Edits to a nanobody against a Cohnella BclA C-terminal domain-containing protein

The target was a BclA C-terminal domain-containing protein from Cohnella sp. CIP 111063, possibly just one domain of it. The site comprised several strands and adjoining loops, with exposed backbone beside nonpolar side chains. All structures and binding effects described here came from computation rather than measurement.

Target sequence: MALVTGASYNQDPGVGRGYFSSFEPLGTNGTVQINNSNVPVRLVITRYGGLPPFEVDIPGNSTFAVSINHIQTIGVLNIGGLIASGSVNLFIPE

Starting nanobody (VHH), the binder: QVQLQESGGGLVQAGGSLRLSCTTSGLTISRYILSWFRQAPGEEREFVGAIPLSGDTTDYADSVKGRFTISRDNAKNTFYLQMNSLKTEDTAVYYCAAIKLRWDATESDYDYWGQGTQVTVSS

Predicted complex (target, then binder):
């Protein structure tokens, strides 16, 4: 059964904000899901172990999901011109 | 010193087209979210559209969607508003604006604005 943690976001244009951090030495493995309303955002997932961050631009009114290992932080950056809103969730497999 | 200057405004008949330019100096436009706003007399400033940082997904207000197109030319540090199928309701002063990205900010607002250019659509 997957463990779920999530946050709603509401961010002015140009604002980036972190929603999850892992303090585990090797990070967290899981599936990150974003449900994005209205304006485009950039999903930014930093990783432990010197691994490059994962970045993807998500159009308005779109849903995206990705499975990532060694998650350090999960952030959402409003790259559009209006207030961005949506949700970002982390599912951890058992 | 950062400056944004709109140009290309004027008088046009309904159904016509007009292209506005926003010429910038003192910034690298590829690092900013670039937007157009407008304000008719006695009304609040209204969002028209924005070209996001990626440039692949452009936001427009519902009232102009399908009629207006925003583009940019990074080499010229200029971005544009192409306005087609103009209506008398589009009469306003048009402003360009730019905002940069901010991590861990509580609130944000546009950093730079132009002085405005008048667009008048006659019936």
């Amino acid at each position: 059964m997957a463990l779920v943690t999530g946050a709603s976001y509401n961010q002015d244009p140009g604002v980036g904000r972190g929603y999850f951090s892992s303090f585990e030495p090797l990070g967290t493995n899981g599936t990150v899901q974003i449900n994005n309303s209205n304006v485009p955002v950039r999903l930014v997932i930093t990783r432990y172990g010197g691994l490059p961050p994962f970045e993807v631009d998500i159009p308005g009114n779109s849903t995206f999901a990705v499975s990532i290992n060694h998650i350090q932080t999960i952030g959402v950056l409003n790259i559009g011109g209006l207030i961005a809103s949506g949700s970002v969730n982390l599912f951890i497999p058992e | 010193q950062v400056q944004l200057q709109e140009s290309g405004g004027g008088l046009v008949q309904a159904g016509g087209s007009l292209r506005l330019s926003c010429t910038t100096s003192g910034l690298t436009i590829s690092r900013y979210i670039l937007s157009w706003f407008r304000q008719a007399p006695g009304e609040e400033r209204e969002f028209v559209g924005a070209i996001p940082l990626s440039g692949d997904t452009t936001d427009y207000a519902d009232s102009v969607k399908g009629r207006f197109t925003i583009s940019r030319d990074n080499a010229k540090n200029t971005f544009y508003l192409q306005m087609n199928s103009l209506k008398t309701e589009d009469t306003a002063v048009y402003y360009c604006a730019a905002i940069k990205l901010r991590w861990d900010a509580t609130e944000s607002d546009y950093d730079y604005w132009g002085q405005g250019t008048q667009v008048t659509v006659s019936s």

Residues were numbered sequentially along each chain, without an antibody numbering scheme. The binder's CDR3 initially ran along target residues D12 to R17, while CDR1, CDR2 and framework residue F47 met the target around P40 and I79 to L82. Each round began from the working design, the best one up to that point.

In round 1, binding was evaluated for I33V, I99K, K100P and D104N, which together were predicted to hurt it greatly. I33 in CDR1 had rested on the target's I79 and G80, and I99 in CDR3 on its P13. K100 had grazed target G14, and D104 had shared a backbone hydrogen bond with target G16. The variant had no reliable pose. A charge at 99 or a backbone-constraining proline at 100 could have been responsible.

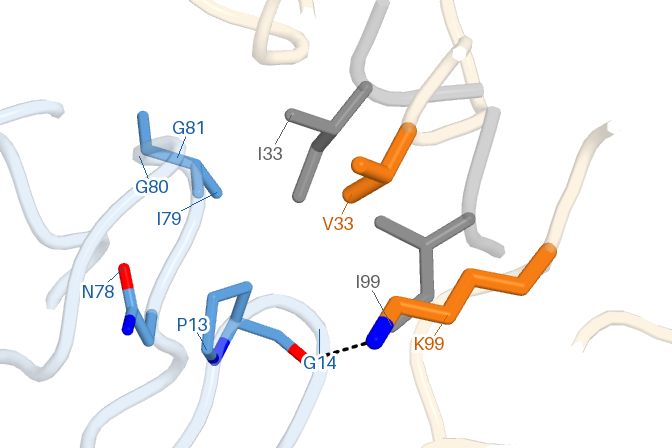
I33V and I99K near target P13, G14, I79 and G80, with old side chains in gray, new ones in orange and target residues in blue. In every panel, a dashed line is a polar contact in that particular model; the text goes by what most predictions agree on, which may be fewer bonds.

In round 2, with T57I and I99L, binding was expected to stay about level with the working design. T57 in CDR2 had made no steady contact, whereas isoleucine reached the target's P40, D57 and P59. L99 lay against target P13 as isoleucine had. The added packing brought no clear benefit, and neither edit was kept.

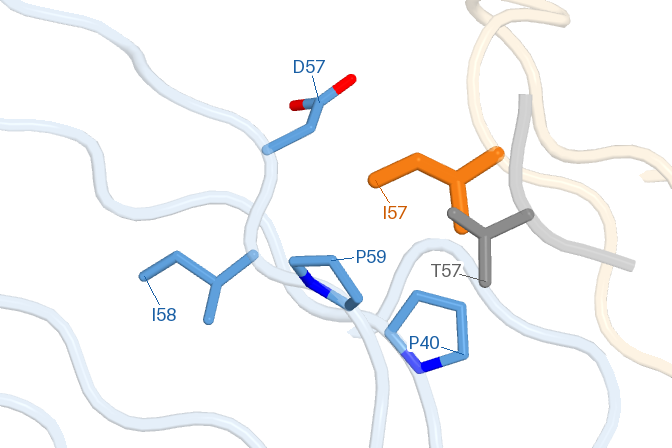
T57I beside target P40, D57, I58 and P59.

In round 3, the combination of P52L, L101F, W103F and A105G seemed to hurt predicted binding severely. P52 had touched the target's P40 and I79, L101 its G14 and L77, and A105 had a backbone hydrogen bond with its R17. W103 had spanned target G16, R17, V44, G75, V76 and L77, a surface that the smaller phenylalanine might cover poorly. No dependable pose emerged to test that idea.

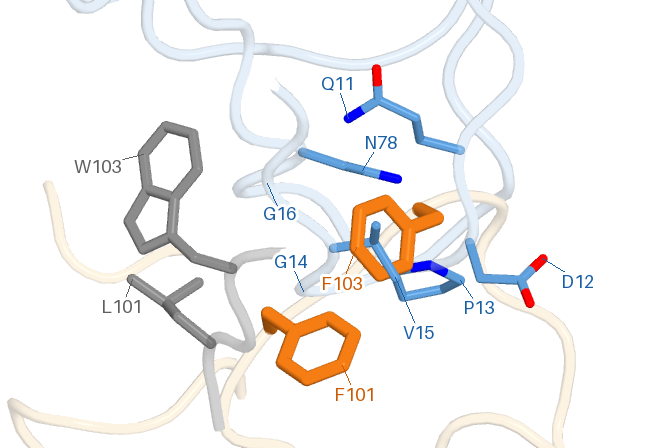
W103F and L101F, overlaid on the earlier pose, near target D12 to G16 and N78.

Round 4 evaluated W103E and S108V, which were predicted to weaken binding sharply. Glutamate put a charge where tryptophan had covered a largely nonpolar patch. Valine lacked the hydroxyl of S108, which had hydrogen-bonded to the backbone of target P13. Either loss could explain why the binder could no longer be placed with confidence.

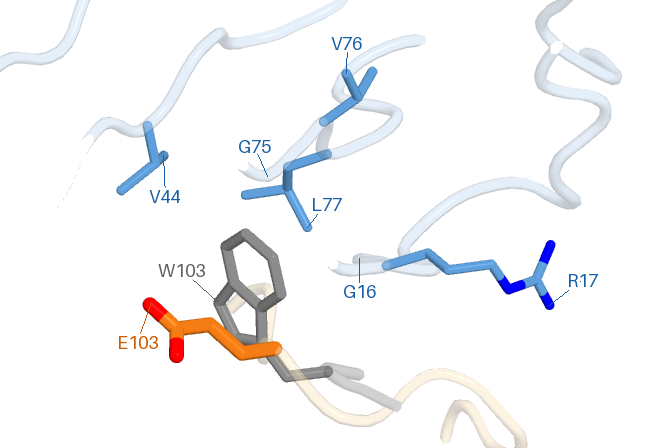
W103E among target G16, R17, V44, G75, V76 and L77.

With I33E and A105S in round 5, binding was expected to fall far below that of the working design. The pose was again uncertain. A105 had bonded to target R17 through backbone atoms, which serine retains, so the likelier culprit was glutamate replacing a hydrocarbon side chain against target I79.

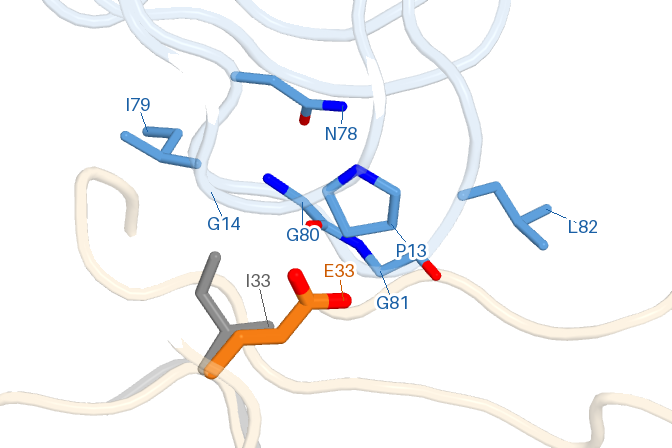
I33E, overlaid on the earlier pose, near target I79, G80 and G81.

In round 6, D59F and W103D seemed highly damaging to modelled binding. D59 in CDR2 had lain against target V39, where phenylalanine would need more room. Aspartate at 103 offered a short, charged group in place of a broad ring. No convincing complex was obtained.

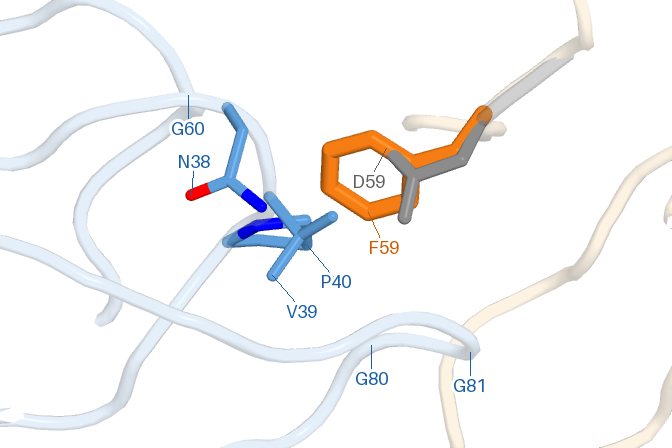
D59F, overlaid on the earlier pose, near target N38, V39, P40 and G80.

Round 7 tested T57K and R102S, which lowered predicted binding substantially. T57 had lacked a steady partner, and R102 had bonded backbone to backbone with target G14 and G16. Serine could in principle do the same, so these contacts did not explain the loss of a well-defined pose.

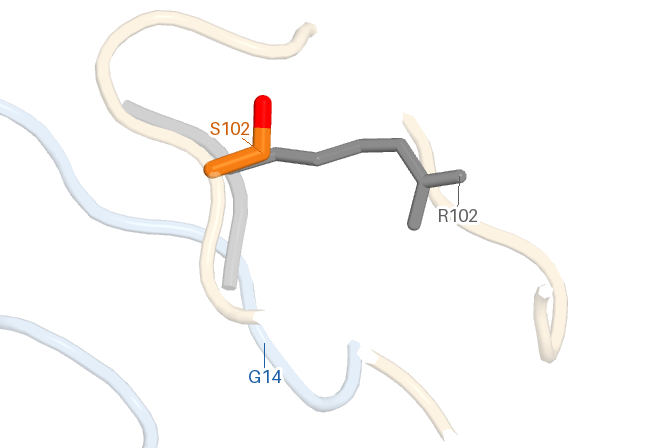
R102S beside target G14.

In round 8, with P52F, S54K, R102N and W103Y, binding was expected to decrease steeply. The edits enlarged two CDR2 residues that had touched the target, P52 at P40 and I79, and S54 at D57. They also altered the CDR3 pair lying along target G14 to R17. No trustworthy pose remained, so even an aromatic replacement for W103 did not suffice in this company.

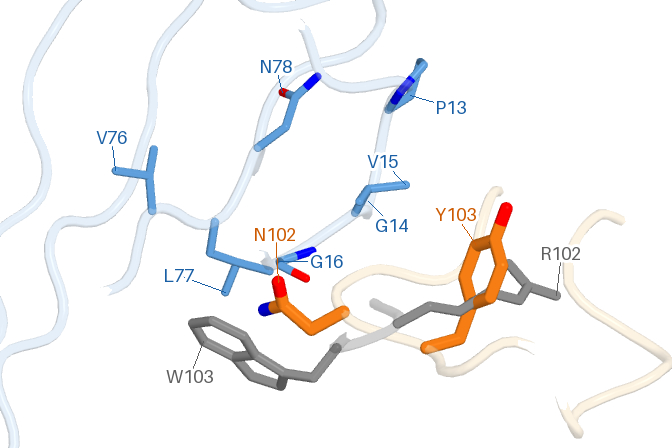
W103Y and R102N, overlaid on the earlier pose, near target G14, G16, V76 and L77.

In round 9, I99L and E107R seemed to help predicted binding, and both entered the working design. L99 still met target P13, and R107, like the glutamate, only brushed target D12 and V15. Binder D59 lost its contact with target V39, and binder Y110 its hydrogen bond to target G81. The contacts showed no obvious gain, although replacing a negative charge with a positive one near target D12 may have eased repulsion.

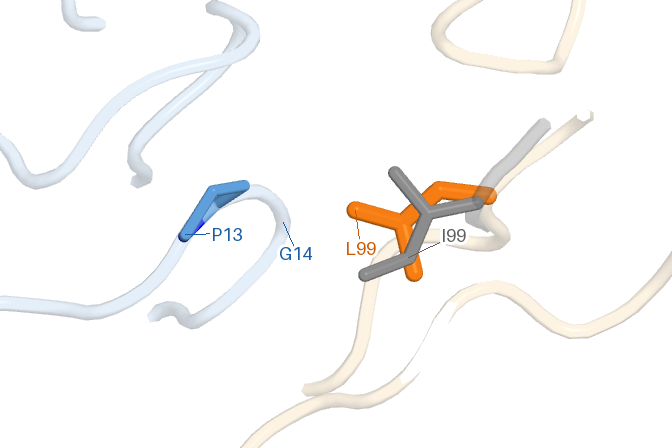
I99L beside target P13 and G14.

Round 10 evaluated L101I and D104G, which improved computed binding and were carried forward. I101 touched target G14 and L77 as leucine had, and G104 preserved the backbone hydrogen bond with target G16. That bond evidently did not need the aspartate side chain, but the unchanged contacts left the improvement unexplained.

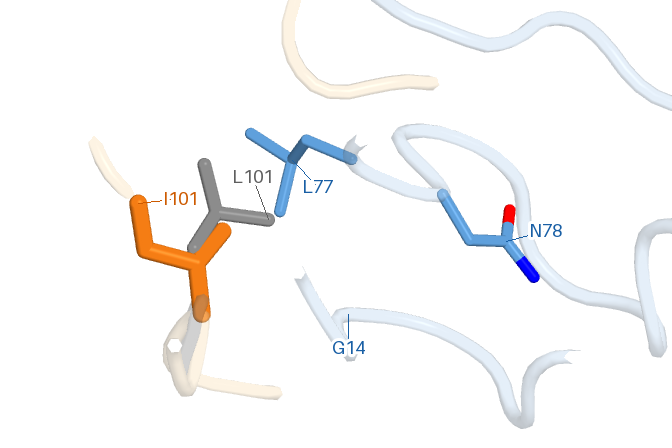
L101I beside target G14, L77 and N78.

With I29L, S30N, T57I and D109E in round 11, binding was expected to increase, and all four were adopted. Only position 57 made steady contact, its isoleucine lying against the target's P40, D57, P59 and I79. Nearby, binder S54 gained hydrogen bonds to target R42 and binder D59 met target P40. In exchange, binder L53 lost its backbone bond to target I79, and binder I33 and P52 gave up some packing. This resettling of CDR2 may have helped, but T57I had also been in the level variant of round 2 and could not take sole credit.

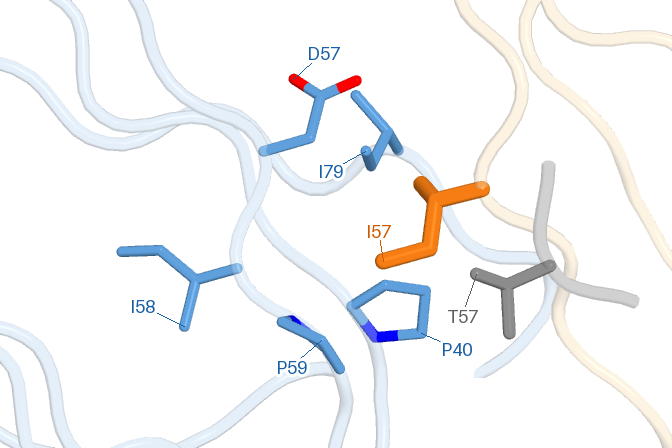
T57I against target P40, D57, P59 and I79.

In round 12, L99R and I101V seemed to hurt predicted binding badly. L99, by then resting on target P13 and G14, gave way to an arginine that hydrogen-bonded to the P13 backbone. V101 still reached target L77 and also touched G14, but binder S54 lost its bonds to target R42. As with lysine in round 1, a long, charged residue at 99 may have suited the site less than a compact nonpolar one.

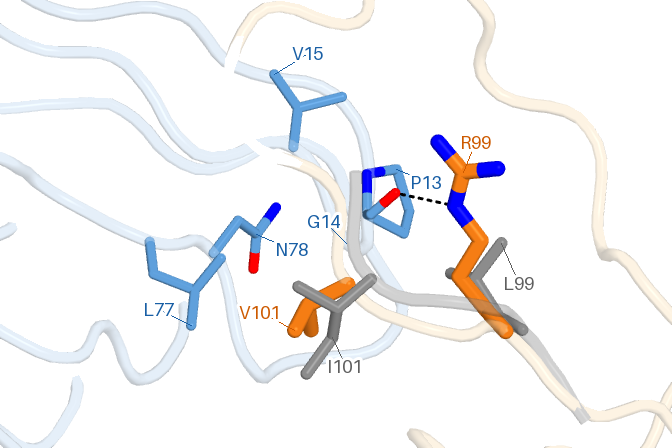
L99R and I101V near target P13, G14 and L77.

Round 13 examined T106H and R107K, which were predicted neither to help nor to hurt appreciably. H106 hydrogen-bonded to target R17, which threonine by then only skimmed. K107 kept the positive charge and the faint contact with target D12 and V15. These peripheral CDR3 positions appeared tolerant, and the working design was unchanged.

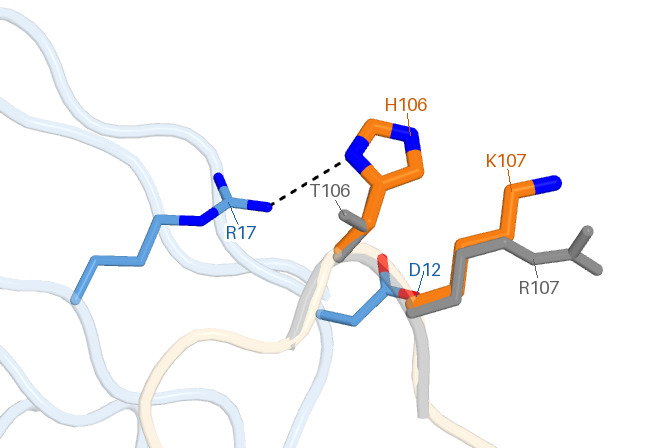
T106H and R107K near target D12 and R17.

In round 14, with S54D and I101L, binding was expected to remain about the same. D54 replaced serine's hydrogen bonds to target R42 with a salt bridge. L101 touched target G14 as well as L77, while binder A105 lost its bond to target R17. Both substitutions preserved complementary chemistry, perhaps explaining the even result, and neither was retained.

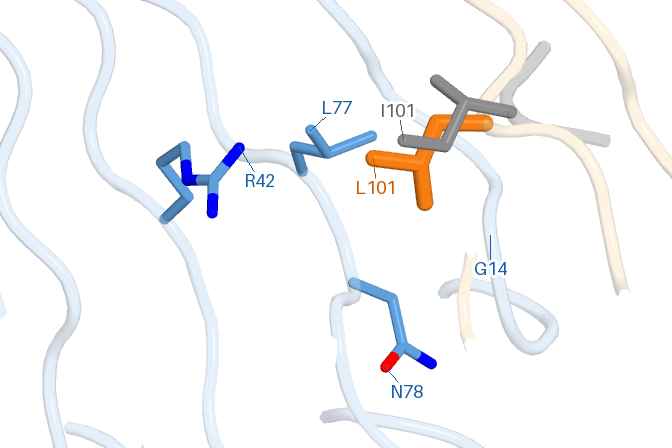
I101L near target G14, R42, L77 and N78.

In round 15, K100S and S108R seemed to cost a great deal of predicted binding. Position 100 barely reached target G14 with either residue. R108 kept a backbone bond with target D12 and leaned on V15, but lost serine's hydrogen bond to the P13 backbone. Binder S54 also switched from target R42 to target D57. Together with round 4, this suggested that a small hydroxyl side chain suited position 108.

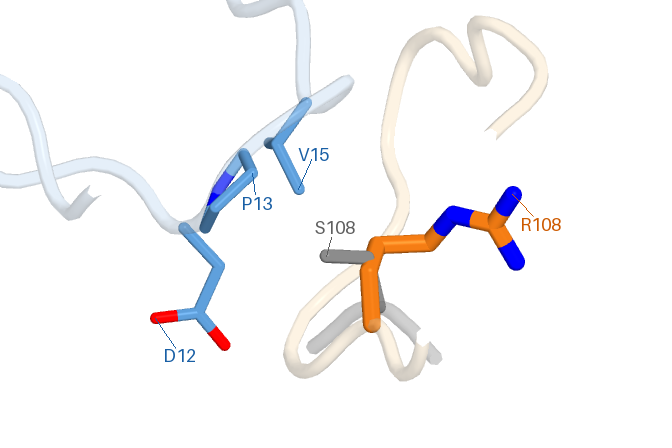
S108R beside target D12, P13 and V15.

Round 16 evaluated S54G, I57L, K100Y and I101V, which hurt predicted binding and were discarded. G54 lost the hydrogen bonds to target R42, and L57 no longer reached target I79. Y100 found no steady partner, while V101 touched target G14 and L77. Binder D59 lost its contacts with target P40, G80 and G81. Some original contacts returned, including binder L53's backbone bond to target I79, but apparently did not compensate.

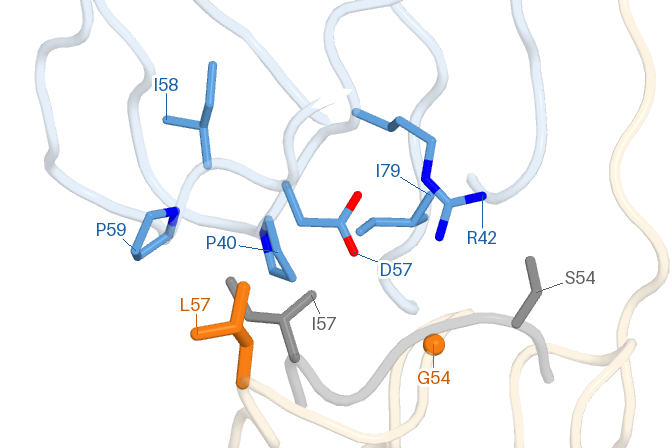
I57L and S54G near target P40, R42, D57, P59 and I79.

The best design overall came from round 11 and carried I29L, S30N, T57I, I99L, L101I, D104G, E107R and D109E. It was predicted to bind far better than the start, with moderate confidence in the modelled interface.

Final sequence: QVQLQESGGGLVQAGGSLRLSCTTSGLTLNRYILSWFRQAPGEEREFVGAIPLSGDITDYADSVKGRFTISRDNAKNTFYLQMNSLKTEDTAVYYCAALKIRWGATRSEYDYWGQGTQVTVSS

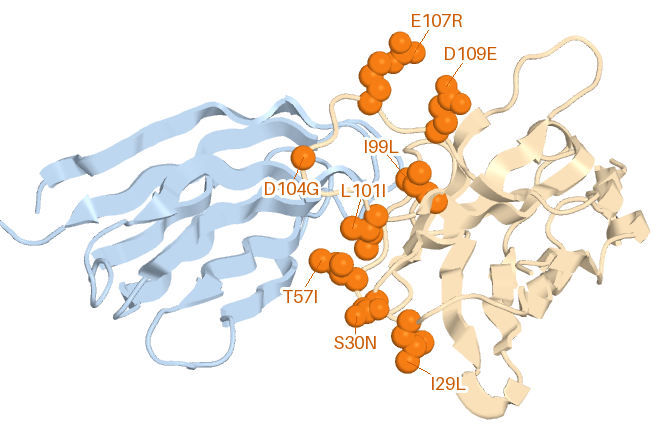
The whole final complex, with the target in pale blue, the binder in pale orange and side chains that differ from the start as orange spheres.

The predictions favored a CDR3 whose backbone at 102 and 104 paired with target G14 and G16, with tryptophan at 103 covering the patch around target V44 and L77. They favored leucine or isoleucine at 99 and 101, against target P13 and L77, and serine at 108 bonding to the P13 backbone. Glycine sufficed at 104, and a positive residue suited 107. Elsewhere, the preferred binder placed I33, P52 and I57 against target I79, F47 against target L82, D59 by the backbone of target G81, and serine or aspartate at 54 toward target R42. The changes to avoid were replacement of W103 or S108, charge at 33 or 99, and loss of the polar contact with target R42. Because edits always came in groups, each of these preferences remained an inference.